# Swapping residues in a nanobody against a blue copper protein

The starting design is a nanobody that sits mainly against loops of a blue (type 1) copper domain-containing protein from Acetobacteraceae.

Target: MSLPPMRRRELFAGAALTLAVIPAARAATARIVIDDYAFQPMELRIAAGTAVTWENRDSSPHNVVSSATPRVFRSRTMGTGEGFSFTFAEPGTYRYFCSLHPHMQAVVMVT

Starting design: EVQLVESGGGVVQPGGSLRLSCVASRIPLSDHDMAWYRQTPGNQRDWLATIVVDGSTYYADSVKGRFTVSRDNAKNTVYLQMNSLRPEDTALYYCRDEDDSYWGQGTLVTVSS

Structure prediction before any mutation:
């Protein structure tokens, strides 16, 4: 299988095409655990398209709130064992916190 | 503009009770997680209680068993019933819209003998 010729910008990738049989790729996933009033890990590095799941393992309730204005994501308040998921489609740095305990801060770095 | 107005603060003796109210305008409280916080001078605001849209409630350990958060959607009002008050409960009490991060102006509670 070959690609059609492309505009100059697109042609910098070269002309050779091989038929690749790519299995259905599973979207990347990652997990953040909330325990002892902390997000673990506090710094998470992921590729764009990764689905991140937070799970509260603390006896205290917590939430996950983007520091951006307007908010990029926010969870409801989560009791012990409850969770929240968000898929990071765009590269960027996404700081967030628990609004119930604002000292609990963390970041997701998406490339 | 969203406004949250707290009321019901005052001076009470230790062991006493107060009921705080938070009336909201321009947001339907039935669709928002609402919370109570308090603040003493020189400190950050401390979270006390949350009522979730589904009616679930959560409390900080320092107030669990003494404080009760509730909501009356018809009056667009959130309440904080405070029982067995202690001098360390003296603070400025705020309600907050957790979904959109709006705060009220606060109502002062003073617990002293």
């Amino acid at each position: 299988m070959s690609l059609p010729p492309m505009r100059r910008r697109e042609l910098f990738a070269g002309a050779a095409l091989t038929l690749a049989v790519i299995p259905a790729a599973r979207a990347a996933t990652a997990r953040i655990v909330i325990d002892d009033y902390a997000f673990q890990p506090m710094e998470l590095r992921i590729a764009a398209g990764t689905a991140v799941t937070w799970e509260n393992r603390d006896s205290s309730p917590h939430n996950v709130v983007s520091s951006a204005t307007p908010r990029v994501f926010r969870s409801r308040t989560m009791g012990t064992g409850e969770g929240f998921s968000f898929t990071f489609a765009e590269p960027g740095t996404y700081r967030y916190f628990c609004s119930l305990h604002p000292h609990m801060q963390a970041v997701v770095m998406v490339t | 503009e969203v406004q949250l107005v707290e009321s019901g603060g005052g001076v009470v003796q230790p062991g006493g009770s107060l009921r705080l109210s938070c009336v909201a305008s321009r947001i339907p409280l039935s669709d928002h997680d609402m919370a109570w916080y308090r603040q003493t001078p020189g400190n950050q605001r401390d979270w006390l209680a949350t009522i979730v849209v589904d009616g679930s409630t959560y409390y900080a350990d320092s107030v669990k068993g003494r404080f009760t958060v509730s909501r009356d959607n018809a009056k667009n009002t959130v309440y904080l019933q405070m029982n067995s008050l202690r001098p360390e409960d003296t603070a400025l009490y705020y309600c907050r819209d957790e979904d959109d991060s709006y705060w009220g102006q606060g109502t002062l509670v003073t617990v002293s003998s």

All structures and changes in binding described here are computed, not measured. Numbering is sequential along each chain and follows no antibody scheme.

Binder Asp33 and Asp99 form salt bridges with target Arg76, which binder Val53 also touches. Binder Trp47 rests on target Pro61 and Leu100, and binder Tyr58 on target Pro61, Thr77 and Gly79. This design is the first running best.

## Round 1: Tyr58Phe + Ser101Glu

Problem: What do Tyr58Phe in CDR2 and Ser101Glu in CDR3 do?

Solution: Computed binding rises sharply, and both swaps are kept. Phe58 preserves the tyrosine's packing. Glu101 replaces a hydrogen bond to target Arg71 with salt bridges to Arg71 and Arg74. Binder Arg96 no longer crowds the like-charged Arg71, although binder Glu98 loses a hydrogen bond to target Ser99. Better charge matching is a plausible cause, but neither swap is tested alone.

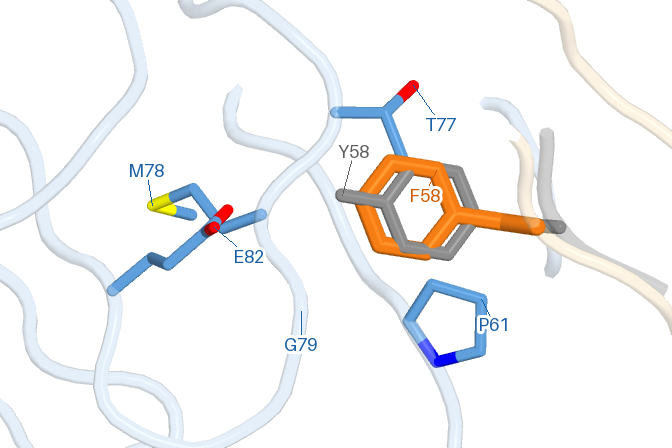
Tyr58Phe near target Pro61, Thr77 and Gly79, with the old side chain gray, the new one orange and target residues blue. Here and below, any dashes link polar atoms that lie close in one sampled model; a bond that most other predictions lack is treated as absent in the text.

## Round 2: Phe58Asp + Asp99Val

Problem: How does Phe58Asp fare with Asp99Val in CDR3?

Solution: The modelled interface deteriorates badly. The nanobody changes pose, with Asp58 leaving the ring's patch for target His101. Val99 touches target Arg71 but has no charge to pair with Arg76.

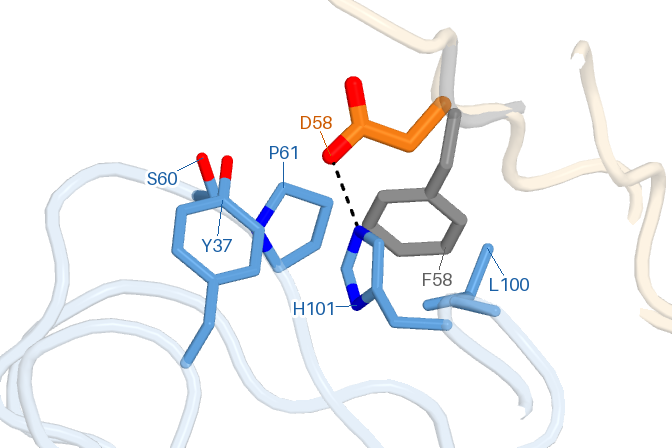
Phe58Asp near target Pro61, Leu100 and His101, with the old binder laid onto the new pose.

## Round 3: Tyr59Thr + Asp99Ala

Problem: What follows from Tyr59Thr in CDR2 plus Asp99Ala?

Solution: Computed binding drops steeply. Ala99 gives up the salt bridge to target Arg76 and only grazes Arg74. Binder position 59 has no steady contact before or after, so the missing acid is the likelier cause.

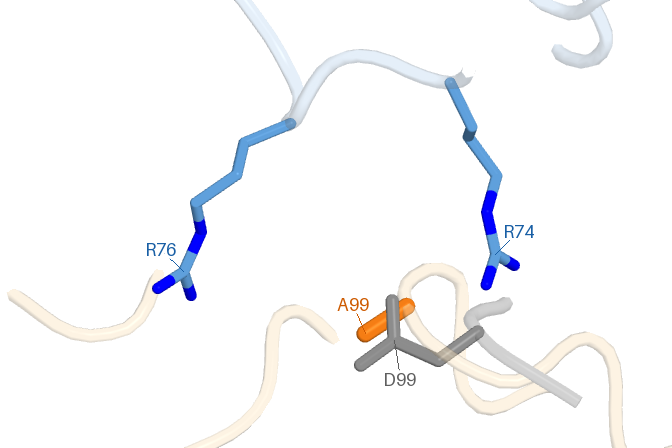
Asp99Ala beside target Arg74 and Arg76.

## Round 4: Asp31Ser + Asp99Trp

Problem: What happens with Asp31Ser in CDR1 and Asp99Trp?

Solution: Computed binding goes down. Ser31 loses a marginal contact with target Arg76. Trp99 lies against that arginine without a salt bridge, and binder Asp33 stops packing there. A ring against a cation may partly compensate for the lost charge pair.

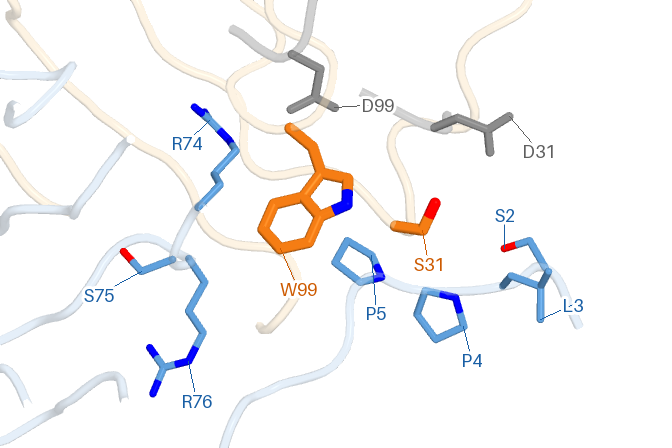
Asp99Trp and Asp31Ser with target Arg74, Ser75, Arg76 and Ser2 to Pro5.

## Round 5: Asp31Ala + Ser56Arg

Problem: How does Asp31Ala do alongside Ser56Arg in CDR2?

Solution: The modelled interface improves, making this the running best. Ser56 has no steady partner, whereas the longer, positive Arg56 forms a salt bridge with Glu82 on a target strand. That probably explains the gain, since Ala31 merely drops a faint contact with target Arg76.

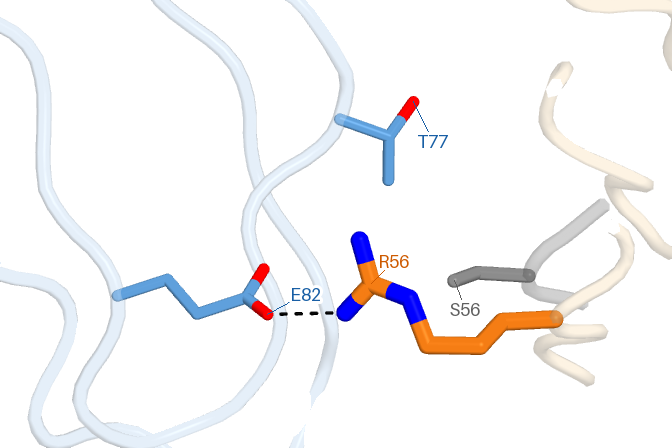
Ser56Arg with target Thr77 and Glu82.

## Round 6: Phe58Leu + Asp99Pro

Problem: What is the effect of Phe58Leu with Asp99Pro?

Solution: Computed binding falls a long way. The nanobody cannot be placed reliably, so its new contacts are unknown. The swaps remove an aromatic ring and an acid that pairs with target Arg76, and proline may also distort CDR3.

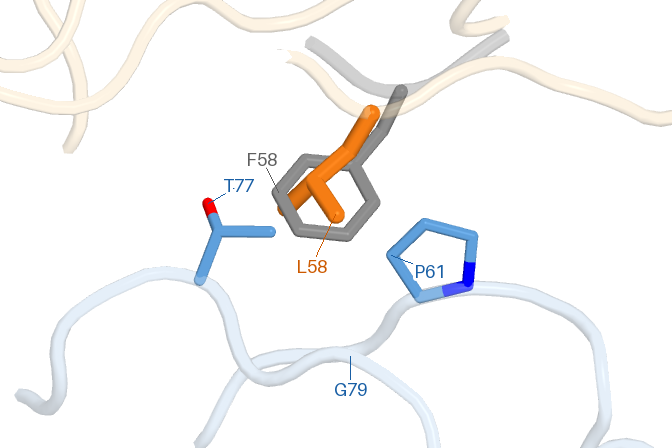
Phe58Leu with target Pro61, Thr77 and Gly79.

## Round 7: Glu98Val + Glu101Tyr

Problem: Where do two CDR3 swaps, Glu98Val and Glu101Tyr, lead?

Solution: The modelled interface deteriorates markedly. In the running best, both glutamates pair with target Arg74, and Glu101 also with Arg71. Val98 instead contacts target Ser99 and Leu100, while Tyr101 hydrogen-bonds to target Arg71 and touches Phe97. Both salt bridges to target Arg76 vanish too. Neutral contacts apparently cannot replace this charged network.

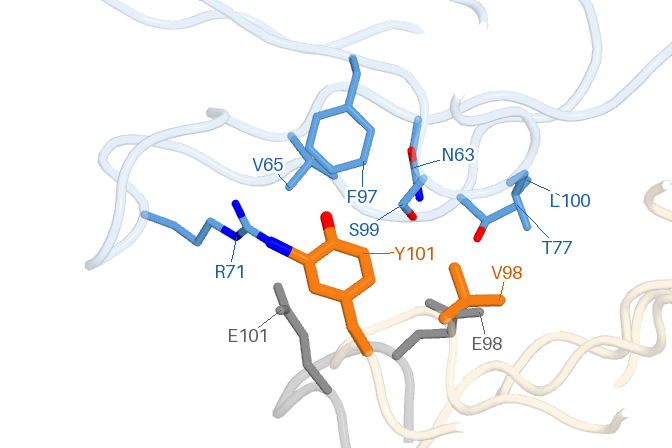
Glu98Val and Glu101Tyr among target Arg71, Phe97, Ser99 and Leu100.

## Round 8: Arg56Lys + Glu98Trp

Problem: What comes of pairing Arg56Lys with Glu98Trp?

Solution: Computed binding goes down sharply. Lys56 keeps the bridge to target Glu82, so suspicion falls on Trp98. It leans on target Arg74 and bonds to the Ser75 backbone, but cannot keep the glutamate's salt bridge. Binder Asp99 and Glu101 also lose their bridges to Arg76 and Arg74, respectively.

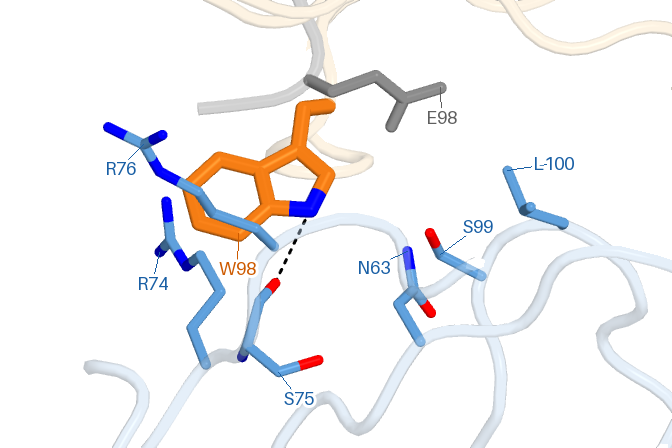
Glu98Trp near target Arg74, Ser75 and Arg76.

## Round 9: Arg56Leu + Asp99Ser

Problem: How does the design respond to Arg56Leu and Asp99Ser?

Solution: A large drop in computed binding follows. No dependable pose emerges, though neutral side chains cannot sustain the former salt bridges to target Glu82 and Arg76.

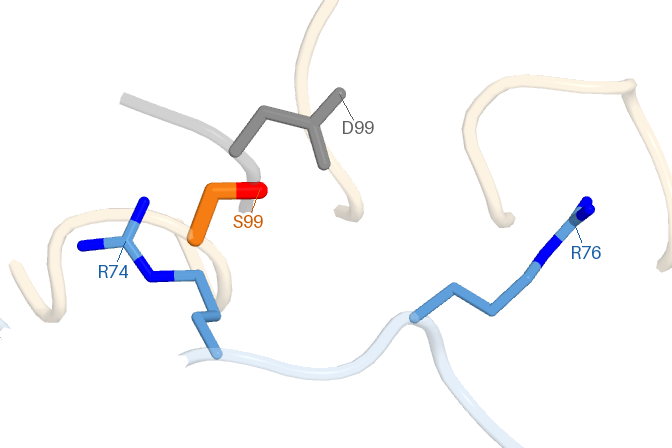
Asp99Ser with target Arg74 and Arg76.

## Round 10: His32Ser + Val53Pro

Problem: What do His32Ser in CDR1 and Val53Pro in CDR2 change?

Solution: Computed binding goes up, and both swaps join the running best. Like their predecessors, Ser32 brushes target Arg76 and Pro53 rests against it. Nearby, binder Asp33 gains hydrogen bonds to the side chain and backbone of target Thr77. Either swap may help by repositioning the loops.

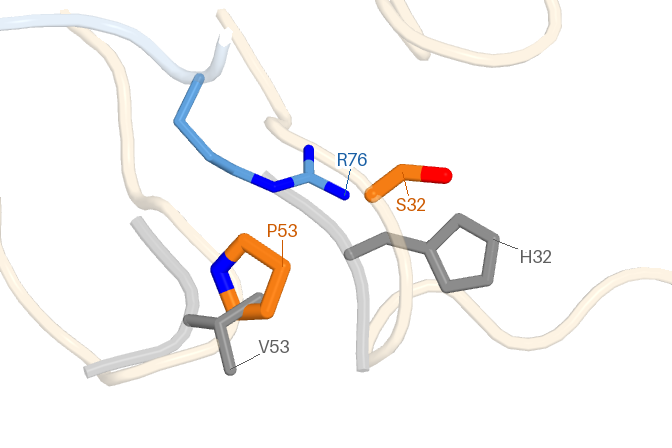
Val53Pro and His32Ser around target Arg76.

## Round 11: Arg56Pro + Phe58Trp

Problem: How do Arg56Pro and Phe58Trp compare with the running best?

Solution: The modelled interface deteriorates. Trp58 covers the same patch as phenylalanine, but Pro56 forfeits the bridge to target Glu82. Binder Asp33 and Pro53 also stop packing against target Arg76. Any of these losses could contribute.

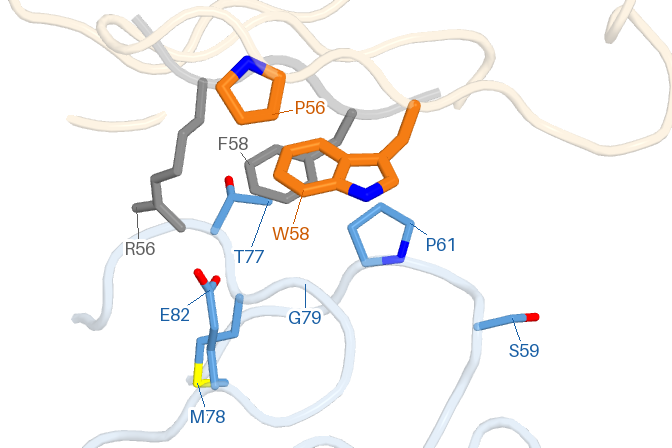
Phe58Trp and Arg56Pro near target Pro61, Thr77, Gly79 and Glu82.

## Round 12: Ser32Val + Phe58Ala

Problem: What results from Ser32Val plus Phe58Ala?

Solution: Computed binding falls heavily. Val32 still only skims target Arg76, while Ala58 keeps target Pro61 but loses Thr77 and Gly79. A methyl group seems too small to span this surface.

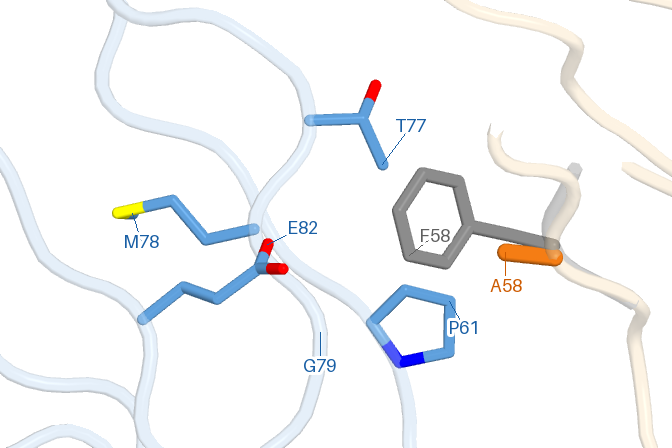
Phe58Ala with target Pro61, Thr77 and Gly79.

## Round 13: Ser32Arg + Asp33Trp

Problem: What happens when CDR1 takes Ser32Arg and Asp33Trp?

Solution: The modelled interface deteriorates severely, leaving the pose too uncertain to read. Losing Asp33 removes a partner for target Arg76 and Thr77, and Arg32 might repel that arginine.

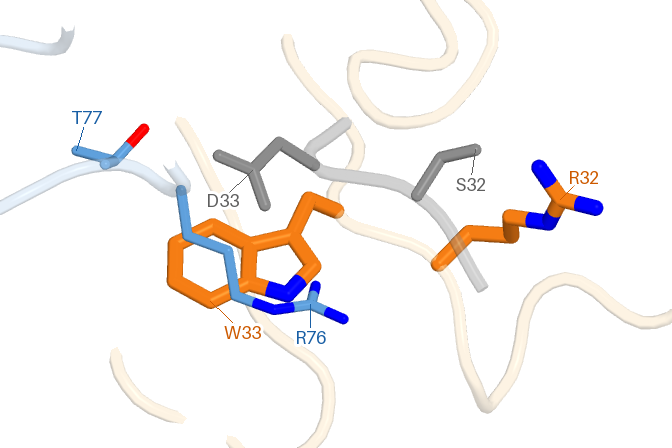
Asp33Trp and Ser32Arg with target Arg76 and Thr77.

## Round 14: Tyr59Leu + Arg96Leu

Problem: How does Tyr59Leu fare with Arg96Leu in CDR3?

Solution: Computed binding holds about level, and the running best stays. Tyr59 and Arg96 only graze target Pro61 and Ser99, respectively, and neither leucine makes a steady contact. Both positions appear peripheral.

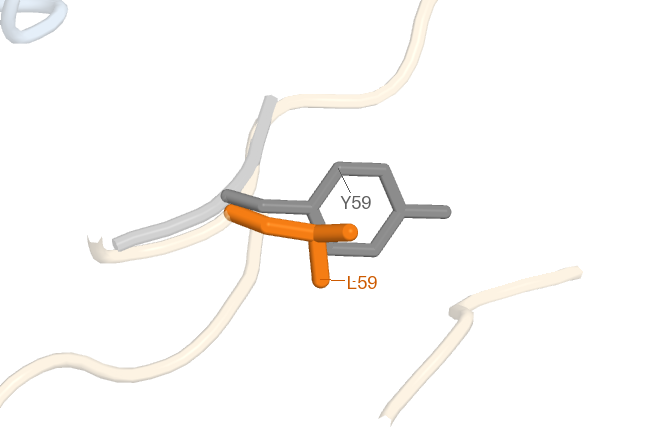
Tyr59Leu, with no target residue close enough to draw.

## Round 15: Pro53Ser + Phe58Tyr

Problem: What does Pro53Ser do together with the reversion Phe58Tyr?

Solution: Computed binding declines. Tyr58 keeps the ring's packing and adds a hydrogen bond to target Glu82, while Ser53 scarcely reaches target Arg76. Lost packing there may outweigh the new bond, or the tyrosine hydroxyl may carry its own cost.

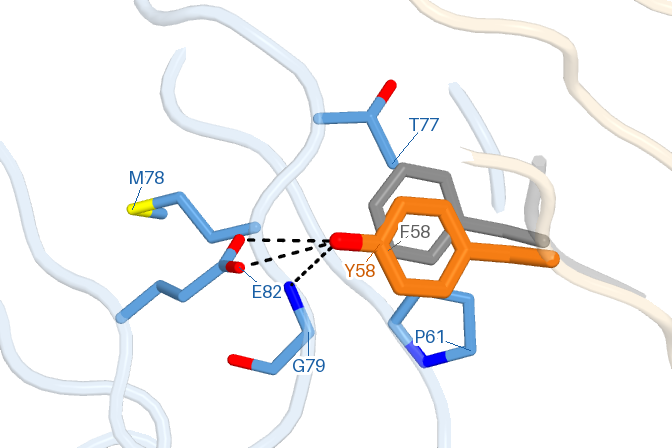
Phe58Tyr near target Pro61, Thr77, Gly79 and Glu82.

## Round 16: Ser32Tyr + Pro53Ser

Problem: What if Pro53Ser comes with Ser32Tyr instead?

Solution: The modelled interface deteriorates greatly. Ser53 trades packing for a hydrogen bond to target Arg76, and Tyr32 finds no steady partner. Binder Asp33 loses its packing on Arg76 and its bonds to target Thr77, again suggesting that these positions help seat it.

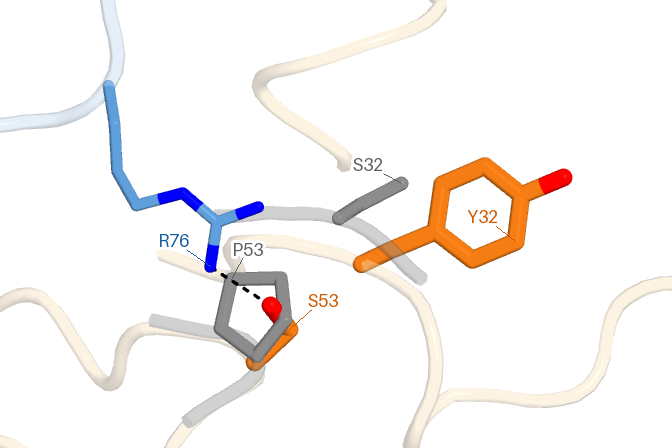
Pro53Ser and Ser32Tyr around target Arg76.

## Round 17: Phe58Asp + Asp99Glu

Problem: What is the outcome of Phe58Asp with Asp99Glu?

Solution: Computed binding drops substantially. Of the ring's partners, Asp58 retains only target Pro61. Glu99 keeps the charge yet loses the bridge to target Arg76 and a backbone hydrogen bond to Arg74. Side-chain length may matter, though the swap at 58 could also be responsible.

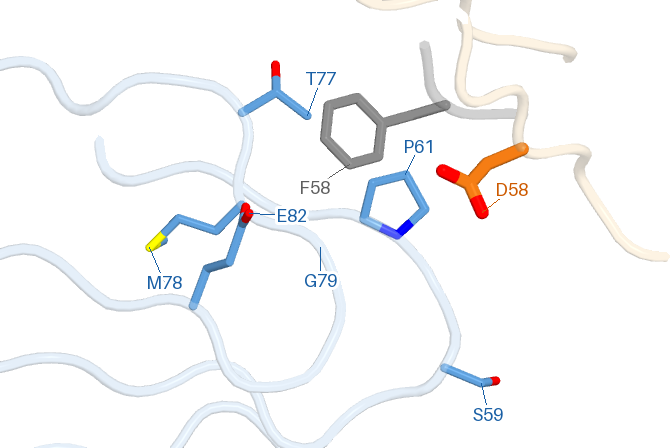
Phe58Asp with target Pro61, Thr77 and Gly79.

## The overall best and what this target wants

The best design comes from round 10 and carries Asp31Ala + His32Ser + Val53Pro + Ser56Arg + Tyr58Phe + Ser101Glu. Its computed binding is far above the start's, and its interface is confidently predicted.

Final design: EVQLVESGGGVVQPGGSLRLSCVASRIPLSASDMAWYRQTPGNQRDWLATIVPDGRTFYADSVKGRFTVSRDNAKNTVYLQMNSLRPEDTALYYCRDEDDEYWGQGTLVTVSS

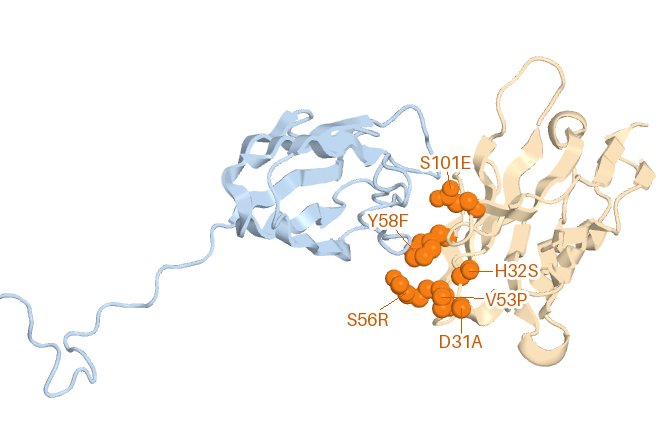
The whole final complex, with the target pale blue, the binder pale orange and side chains that differ from the start as orange spheres.

The predictions favor binder acids facing target Arg71, Arg74 and Arg76: aspartate at 33 and 99, and glutamate at 98 and 101. They also favor a positive residue at binder position 56, here arginine, opposite target Glu82.

For packing, they favor binder Phe58 across target Pro61, Thr77 and Gly79, and binder Pro53 with a small Ser32 beside target Arg76. In the framework, the untested Trp47 covers target Pro61 and Leu100, and Tyr37, also untested, bonds to the target Ser99 backbone. Binder positions 59 and 96 appear tolerant.

The predictions disfavor neutralizing the interface acids, removing the ring at 58 or the charge at 56, and adding bulk at 32. Every design that replaces Asp99 does worse. Because all swaps come in pairs, each single-position preference remains an inference.